Student: The target is a winged helix DNA-binding domain-containing protein from Actinomycetes.

Target sequence: MSEHPTNGLNDVVHQRHRLGILTIAAESERVEFSYLREALDLTGGNLSRHITVLNEAGLLDIEKGYEGRRPRTWVSITETGRTALATEIAALRALVARHEPKQQPASS

Starting nanobody sequence: QLQLVESGGGLVQAGGSLRLSCTASGSANTMGWFRQGPGKEREFVAVIIISNGATYYVDSVKGRFTISRDNAKNTLYLQMNSLKSEDTAVYYCAARVAGQNGYRYWGKGTRVTVSS

Folding the sequences together gives this model.
Amino acid sequence: MSEHPTNGLNDVVHQRHRLGILTIAAESERVEFSYLREALDLTGGNLSRHITVLNEAGLLDIEKGYEGRRPRTWVSITETGRTALATEIAALRALVARHEPKQQPASS
Amino acid sequence: QLQLVESGGGLVQAGGSLRLSCTASGSANTMGWFRQGPGKEREFVAVIIISNGATYYVDSVKGRFTISRDNAKNTLYLQMNSLKSEDTAVYYCAARVAGQNGYRYWGKGTRVTVSS
Repeated sequence: MSEHPTNGLNDVVHQRHRLGILTIAAESERVEFSYLREALDLTGGNLSRHITVLNEAGLLDIEKGYEGRRPRTWVSITETGRTALATEIAALRALVARHEPKQQPASS
Repeated sequence: QLQLVESGGGLVQAGGSLRLSCTASGSANTMGWFRQGPGKEREFVAVIIISNGATYYVDSVKGRFTISRDNAKNTLYLQMNSLKSEDTAVYYCAARVAGQNGYRYWGKGTRVTVSS
């Protein structure tokens, strides 16, 4: 018997804000902190906490630098982060499939 | 300064099994195995997140390889089953620690050769 789809979820990724961060970060080479804050409607402190959890787990890298003289913070998804996100999405897809009504052909 | 020492490589026939070990001199946040085949770039194989034990694998090894850790011995393992010739590579243990990007600590590697 196949393993239950929730076995593919883990607490580092399966949290609504951290999942949001990973999905946005996967769309680009890097993403700025302020963009994430606004896109996910998070306070700076809450976002920083989630980014730290992802960074400590090895799923996200944090890059600090400057635009002119203004400090800027960017995050980027790691290769492990891309794999973790893919595993999460596969688990969610499998869970959804198990709980959708069985479709019948219209004429059969 | 974190030091990583791999062992367990060798020559094995296709379909066979091998277990790699990596002893770490200190703590890490994430540990993993990478490999570099002949004429290829180094690639991700498997990682374990130390805080919660979650594991991730490259697709080509899923179901065949298992990463695990012995906390008491501070040792990382890679159990490799159903080996294929394309698994031939030098296997490296690598670690990430808090406050740093990327895998900053690497072992010297252990060679695995899979004969067909």

The structures and binding effects discussed here may be plausible, but all are computed and none is measured.

The first mutant changes binder Asn101 to Thr, in the CDR3 loop. What happens?

Tutor: Asn101 hydrogen-bonds to target Asn55 and the backbone of target Ile62, and rests against target Asp61. The predicted effect is negative. Threonine keeps only the Asp61 contact, probably because its hydroxyl cannot reach as far as the amide. Extra contacts from binder Thr30 do not compensate, and the starting design remains the incumbent.

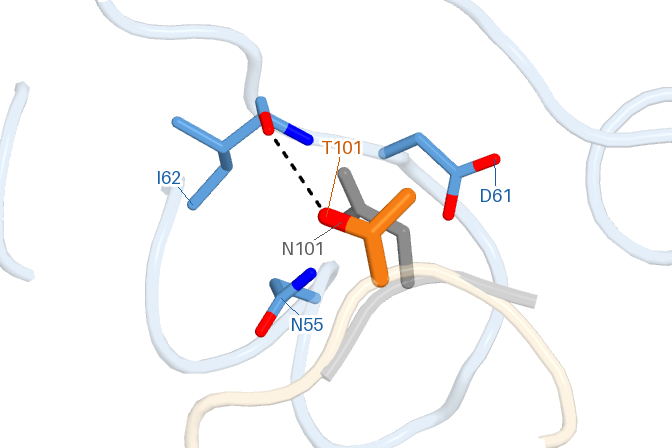
Binder Asn101 to Thr, with the old side chain in gray, the new one in orange, and target Asn55, Asp61 and Ile62 in blue. Only one of the repeated predictions is pictured each time, with dashes for its possible hydrogen bonds; the text counts only contacts that most of the models share.

Student: What about Thr30 to Val, in the binder's CDR1?

Tutor: Thr30 hydrogen-bonds to the backbone of Ala57, at the end of a target helix. Predicted affinity rises, and this mutant becomes the incumbent. Valine sits against Ala57, while binder Ala54 loses its packing with target Asn10. Swapping a hydroxyl for a methyl preserves the shape, so this spot seems to prefer nonpolar contact to a hydrogen bond.

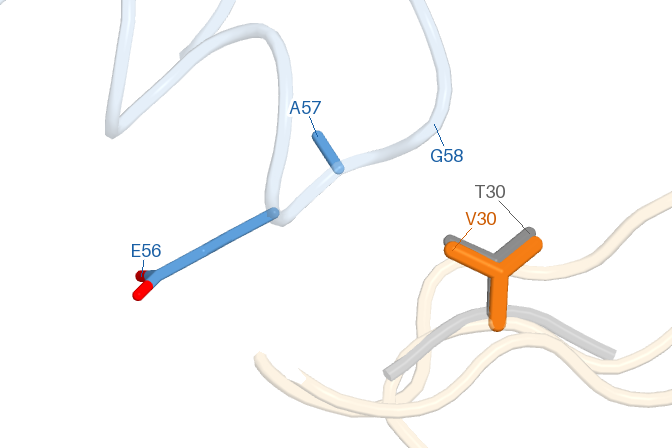
Binder Thr30 to Val, beside target Glu56, Ala57 and Gly58.

Student: And Gly102 to Thr, in CDR3?

Tutor: The glycine's backbone hydrogen-bonds to Asp61, on a target strand. This mutant comes out behind in the prediction. Threonine finds no lasting contact, although binder Ala54 returns to target Asn10. A branched side chain may disturb the loop shape that glycine allows.

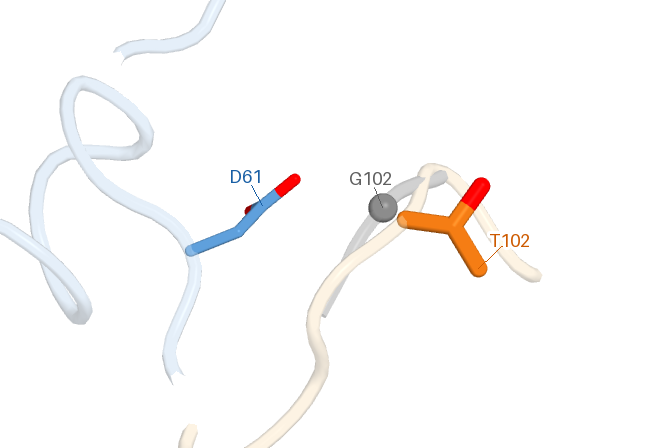
Binder Gly102 to Thr, with target Asp61.

Student: How does Ile49 to Leu fare, near the start of CDR2?

Tutor: Ile49 lies against target Ala57. The mutation is expected to hurt. Leucine only grazes target Ala57 and Asn10. Since the two side chains are equal in size and both nonpolar, the position of the branch probably decides the fit.

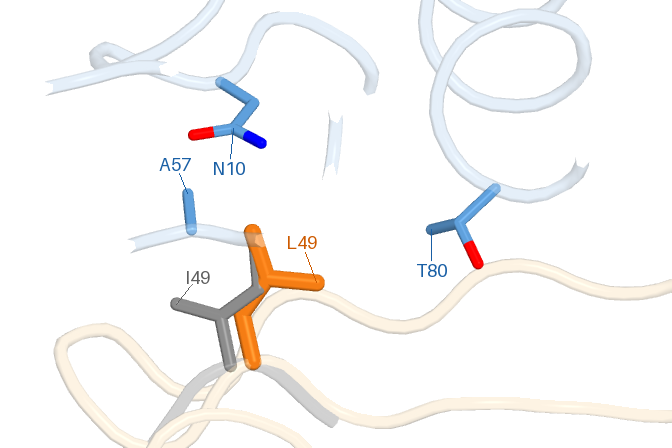
Binder Ile49 to Leu, with target Asn10, Ala57 and Thr80.

Student: Back in CDR3, what does Asn101 to Lys do?

Tutor: The asparagine still links target Asn55, Asp61 and Ile62. Predicted affinity falls. Lysine touches Asp61 but forms no salt bridge with it, and both hydrogen bonds disappear. As with threonine, the likely cost is losing an amide that can both donate and accept.

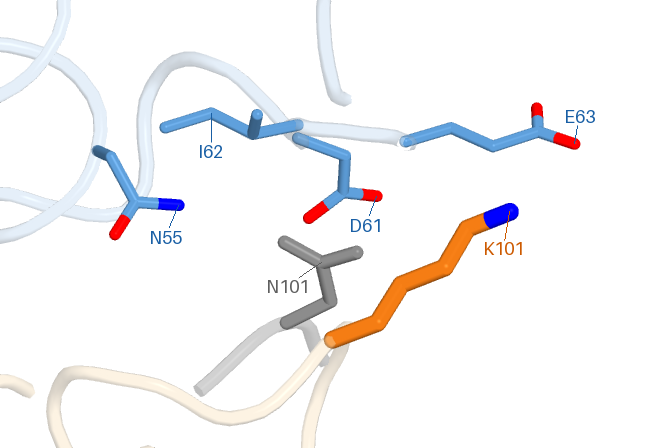
Binder Asn101 to Lys, with target Asn55, Asp61, Ile62 and Glu63.

Student: What about Arg96 to Val, at the base of CDR3?

Tutor: Arg96 hydrogen-bonds to the target backbone at Asn55 and Leu60, leans on target Gly58 and forms a salt bridge with target Asp61. The predicted effect is strongly negative. Valine merely brushes target Asn55, Glu56 and Gly58. It appears too short to span the gap, and its side chain cannot hydrogen-bond.

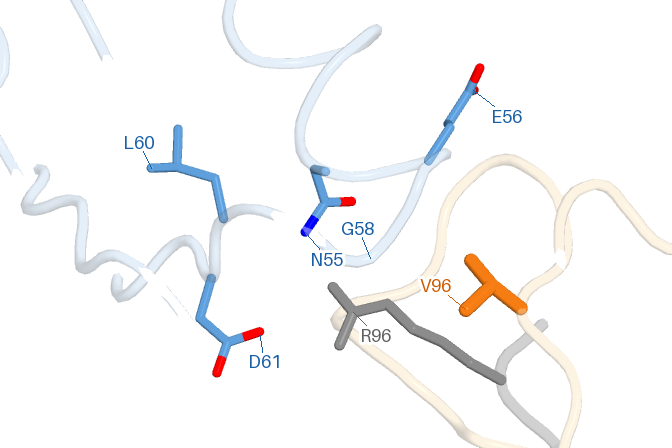
Binder Arg96 to Val, with target Asn55, Gly58, Leu60 and Asp61.

Student: And Arg104 to Lys, at the other end of that loop?

Tutor: Arg104 has no persistent contact with the target. Predicted affinity is about the same, so the incumbent stays. Lysine makes none either, which fits a swap that preserves charge outside the interface.

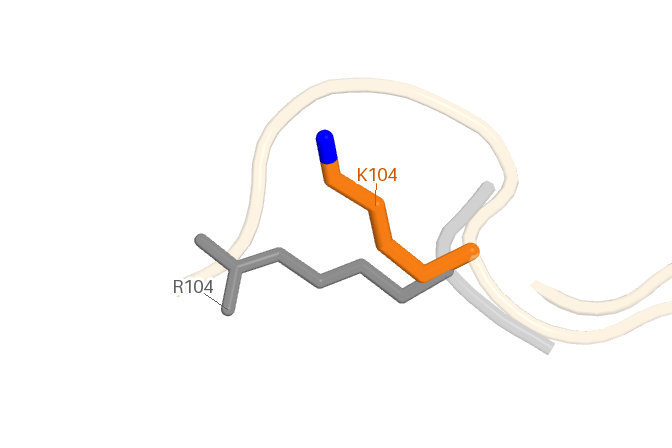
Binder Arg104 to Lys, with no target residue close enough to draw.

Student: What comes of Gln100 to Asn, in the middle of CDR3?

Tutor: Gln100 only skims target Asn55. The predicted effect is neutral, and glutamine is kept. The shorter amide skims the same residue, so side-chain length seems to matter little between these two.

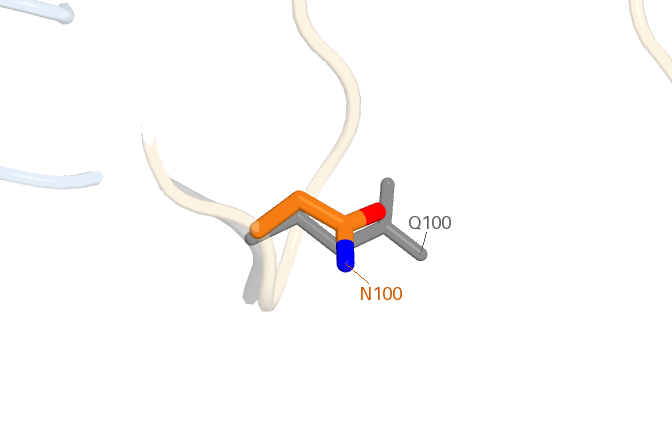
Binder Gln100 to Asn, with no target residue near enough to be shown.

Student: How about Ala54 to Val, in CDR2?

Tutor: In the incumbent, Ala54 is just within reach of Asn10, in a target loop. The mutant comes out level in the prediction and is not carried forward. Valine fits more closely against Asn10, but binder Asn52 loses its hydrogen bond to that residue, so gain and loss may cancel.

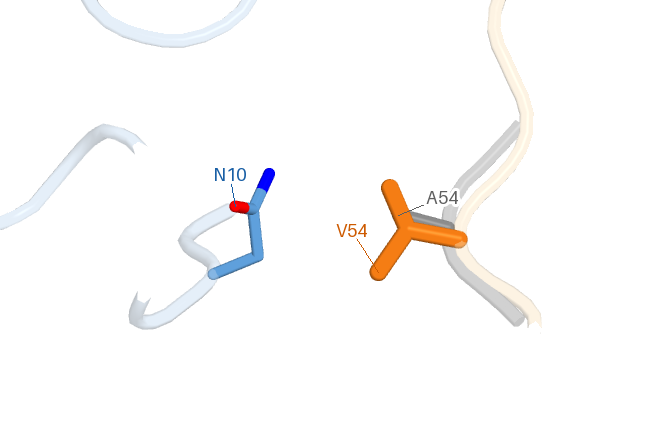
Binder Ala54 to Val, beside target Asn10.

Student: What does Arg96 to His do in CDR3?

Tutor: It replaces the arginine that contacts target Asn55, Gly58, Leu60 and Asp61. The predicted effect is positive, and His96 joins Val30 in the incumbent. Histidine keeps the bond to the Asn55 backbone and the Gly58 contact, but gives up Leu60 and the salt bridge. Binder Ala98 now meets target Glu56, the backbone of binder Gly99 bonds to target Asn55, and binder Ala54 regains target Asn10. Binder Asn29 and Asn101 lose their bonds to target Glu56 and Asn55, respectively. The compact ring may let the loop settle better, and the salt bridge seems dispensable.

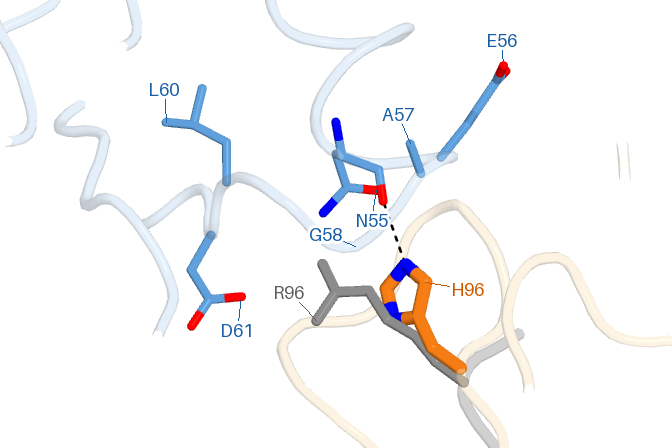
Binder Arg96 to His, with target Asn55, Glu56, Gly58, Leu60 and Asp61.

Student: And Tyr56 to Val, just after CDR2?

Tutor: Tyr56 hydrogen-bonds to target Asn10 and lies across Thr83, Ala84 and Thr87 on a target helix. The mutation is expected to help, so Val56 enters the incumbent. Valine retains only Thr83 and Ala84, but binder Phe44 gains target Thr80, binder Ile49 reaches target Val12, and binder Lys62 hydrogen-bonds to target Thr87. Removing the bulky ring plausibly lets the surrounding surfaces close together.

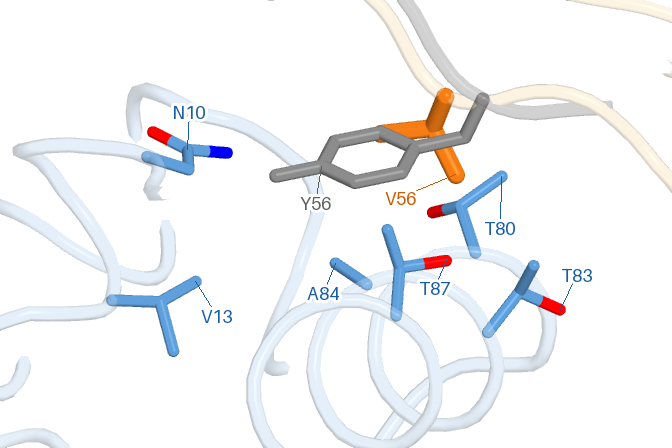
Binder Tyr56 to Val, with target Asn10, Thr80, Thr83, Ala84 and Thr87.

Student: In CDR1, what about Val30 to Asn?

Tutor: Val30 rests on target Ala57. Predicted affinity falls sharply. Asparagine keeps that contact and adds hydrogen bonds to the target backbone at Glu56 and Ala57. However, binder His96 shifts from target Gly58 to Glu56, and binder Gly99 and Gln100 lose their backbone bonds to target Asn55. Both polar residues tried here trail valine, which suggests that local hydrogen bonds do not repay the cost of burying a polar group. Asparagine also seems to unseat CDR3.

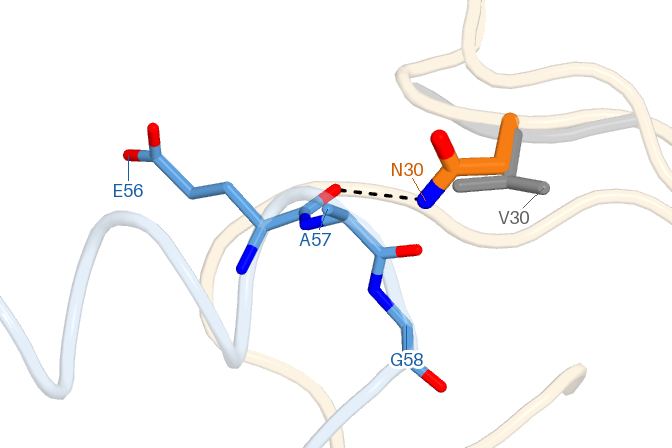
Binder Val30 to Asn, with target Glu56, Ala57 and Gly58.

Student: Next door on the binder, how does Asn29 to Ser fare?

Tutor: Asn29 now makes only glancing contact with target Glu56. The prediction is essentially unchanged, and asparagine stays. Serine hydrogen-bonds to the Glu56 backbone, but that bond may be worth little more than the one to water it replaces.

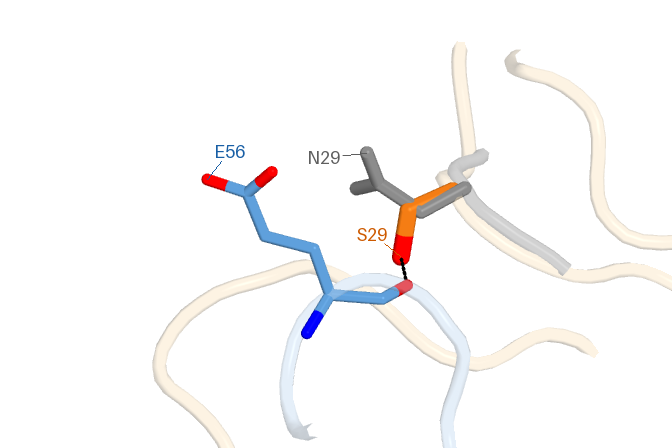
Binder Asn29 to Ser, beside target Glu56.

Student: What happens with Asn52 to Asp, in CDR2?

Tutor: Asn52 hydrogen-bonds to target Asn10. The mutant comes out far behind in the prediction. That bond goes, as does the contact between binder Ala54 and Asn10, and the new carboxylate sits near target Asp11. With the shape almost unchanged, repulsion between the negative charges and loss of the amide donor are the likely causes.

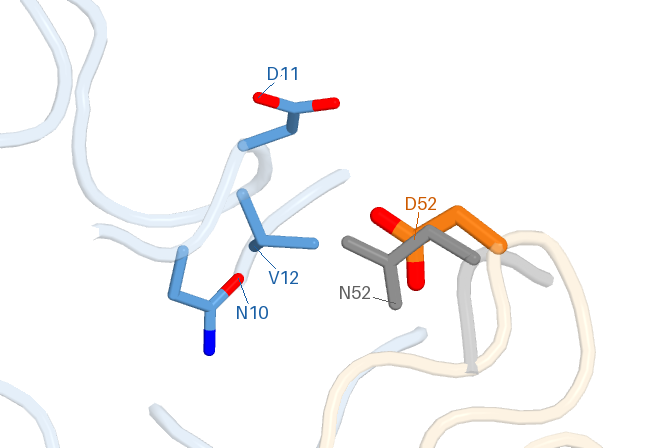
Binder Asn52 to Asp, with target Asn10, Asp11 and Val12.

Student: And Asn29 to Leu, in CDR1?

Tutor: Again the asparagine scarcely reaches target Glu56. This mutation is expected to hurt a great deal. Leucine presses against Glu56, while binder Ala98 loses that residue, binder His96 moves onto it from target Gly58, and binder Gly99 loses its bond to target Asn55. Since serine is tolerated, the larger nonpolar side chain may be displacing CDR3.

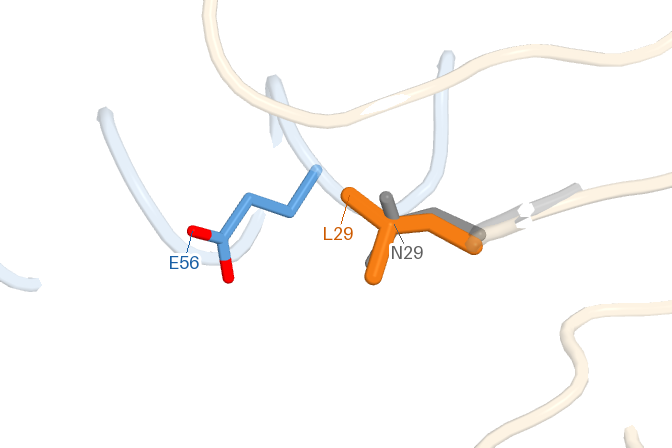
Binder Asn29 to Leu, beside target Glu56.

Student: What about His96 to Asn, in CDR3?

Tutor: His96 bonds to the backbone of target Asn55 and covers target Gly58. The predicted effect is large and negative. Asparagine holds no stable contact, and binder Gly99 and Gln100 lose their backbone bonds to Asn55, though binder Asn101 regains its bond there. Like valine, asparagine seems to lack the reach that arginine and histidine have.

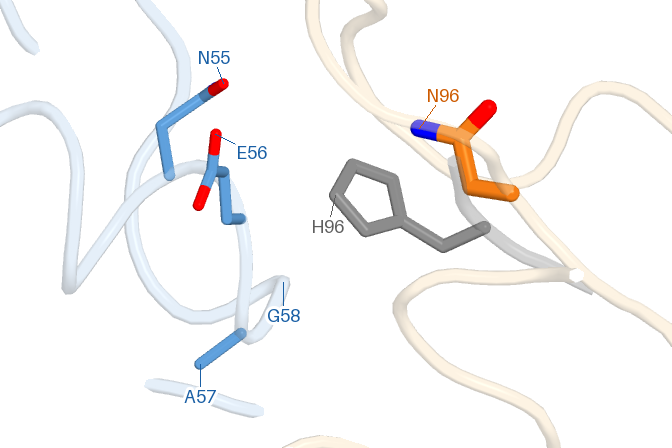
Binder His96 to Asn, with target Asn55, Glu56, Ala57 and Gly58.

Student: How does Gly102 to Ala turn out, in the same loop?

Tutor: Gly102 still bonds through its backbone to target Asp61. Predicted affinity falls steeply. Alanine keeps that bond, but binder Asn101 loses its bond to target Ile62, and binder Ile49 and Ala54 part from target Val12 and Asn10. Together with the threonine result, this suggests that the loop accommodates a side chain poorly here. The contacts do not clearly explain why a mere methyl costs so much.

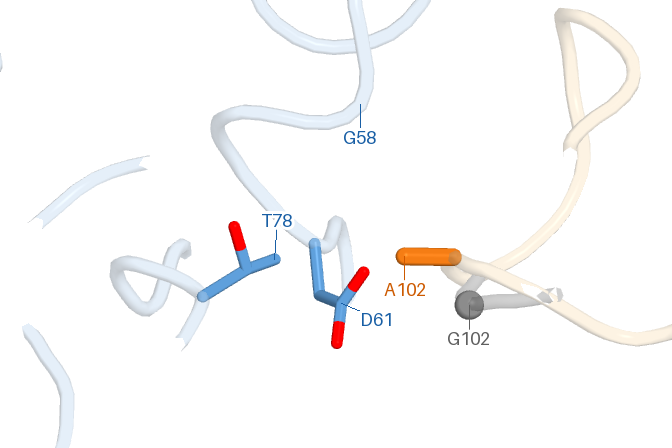
Binder Gly102 to Ala, with target Gly58, Asp61 and Thr78.

Student: Which design is best overall?

Tutor: The incumbent carrying Thr30 to Val, Tyr56 to Val and Arg96 to His, which comes out far ahead of the start in the prediction and has a confidently modelled interface.

Its sequence: QLQLVESGGGLVQAGGSLRLSCTASGSANVMGWFRQGPGKEREFVAVIIISNGATVYVDSVKGRFTISRDNAKNTLYLQMNSLKSEDTAVYYCAAHVAGQNGYRYWGKGTRVTVSS

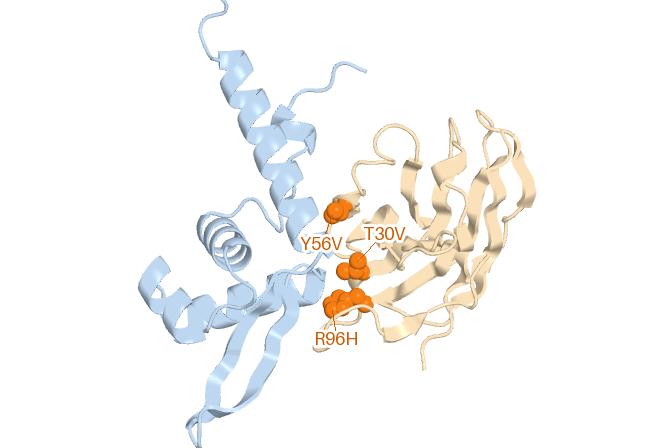
The final complex, with the target in pale blue, the binder in pale orange and the side chains that differ from the start as orange spheres.

Student: So what does this target want from a binder?

Tutor: Along the target stretch from Asn55 to Ile62, the predictions favor a closely seated CDR3. That means histidine at binder position 96, an asparagine amide at 101 and glycine at 102, with the backbone at 99 and 100 bonding to target Asn55. Around target Ala57 they favor nonpolar, beta-branched side chains, binder Val30 and Ile49. On the target helix that includes Thr80 to Thr87, they prefer a compact valine to tyrosine at binder 56, alongside binder Phe44, Val47 and Lys62. Facing target Asn10, they favor a neutral amide at binder 52.

On the binder, the predictions argue against a negative charge at 52, short side chains at 96, polar ones at 30, leucine at 29 or 49, and replacing Asn101 or Gly102. Conservative mutations at 54, 100 and 104 make little difference. A new contact is best judged by what happens around it, since several predicted losses gain one locally while CDR3 loses its own.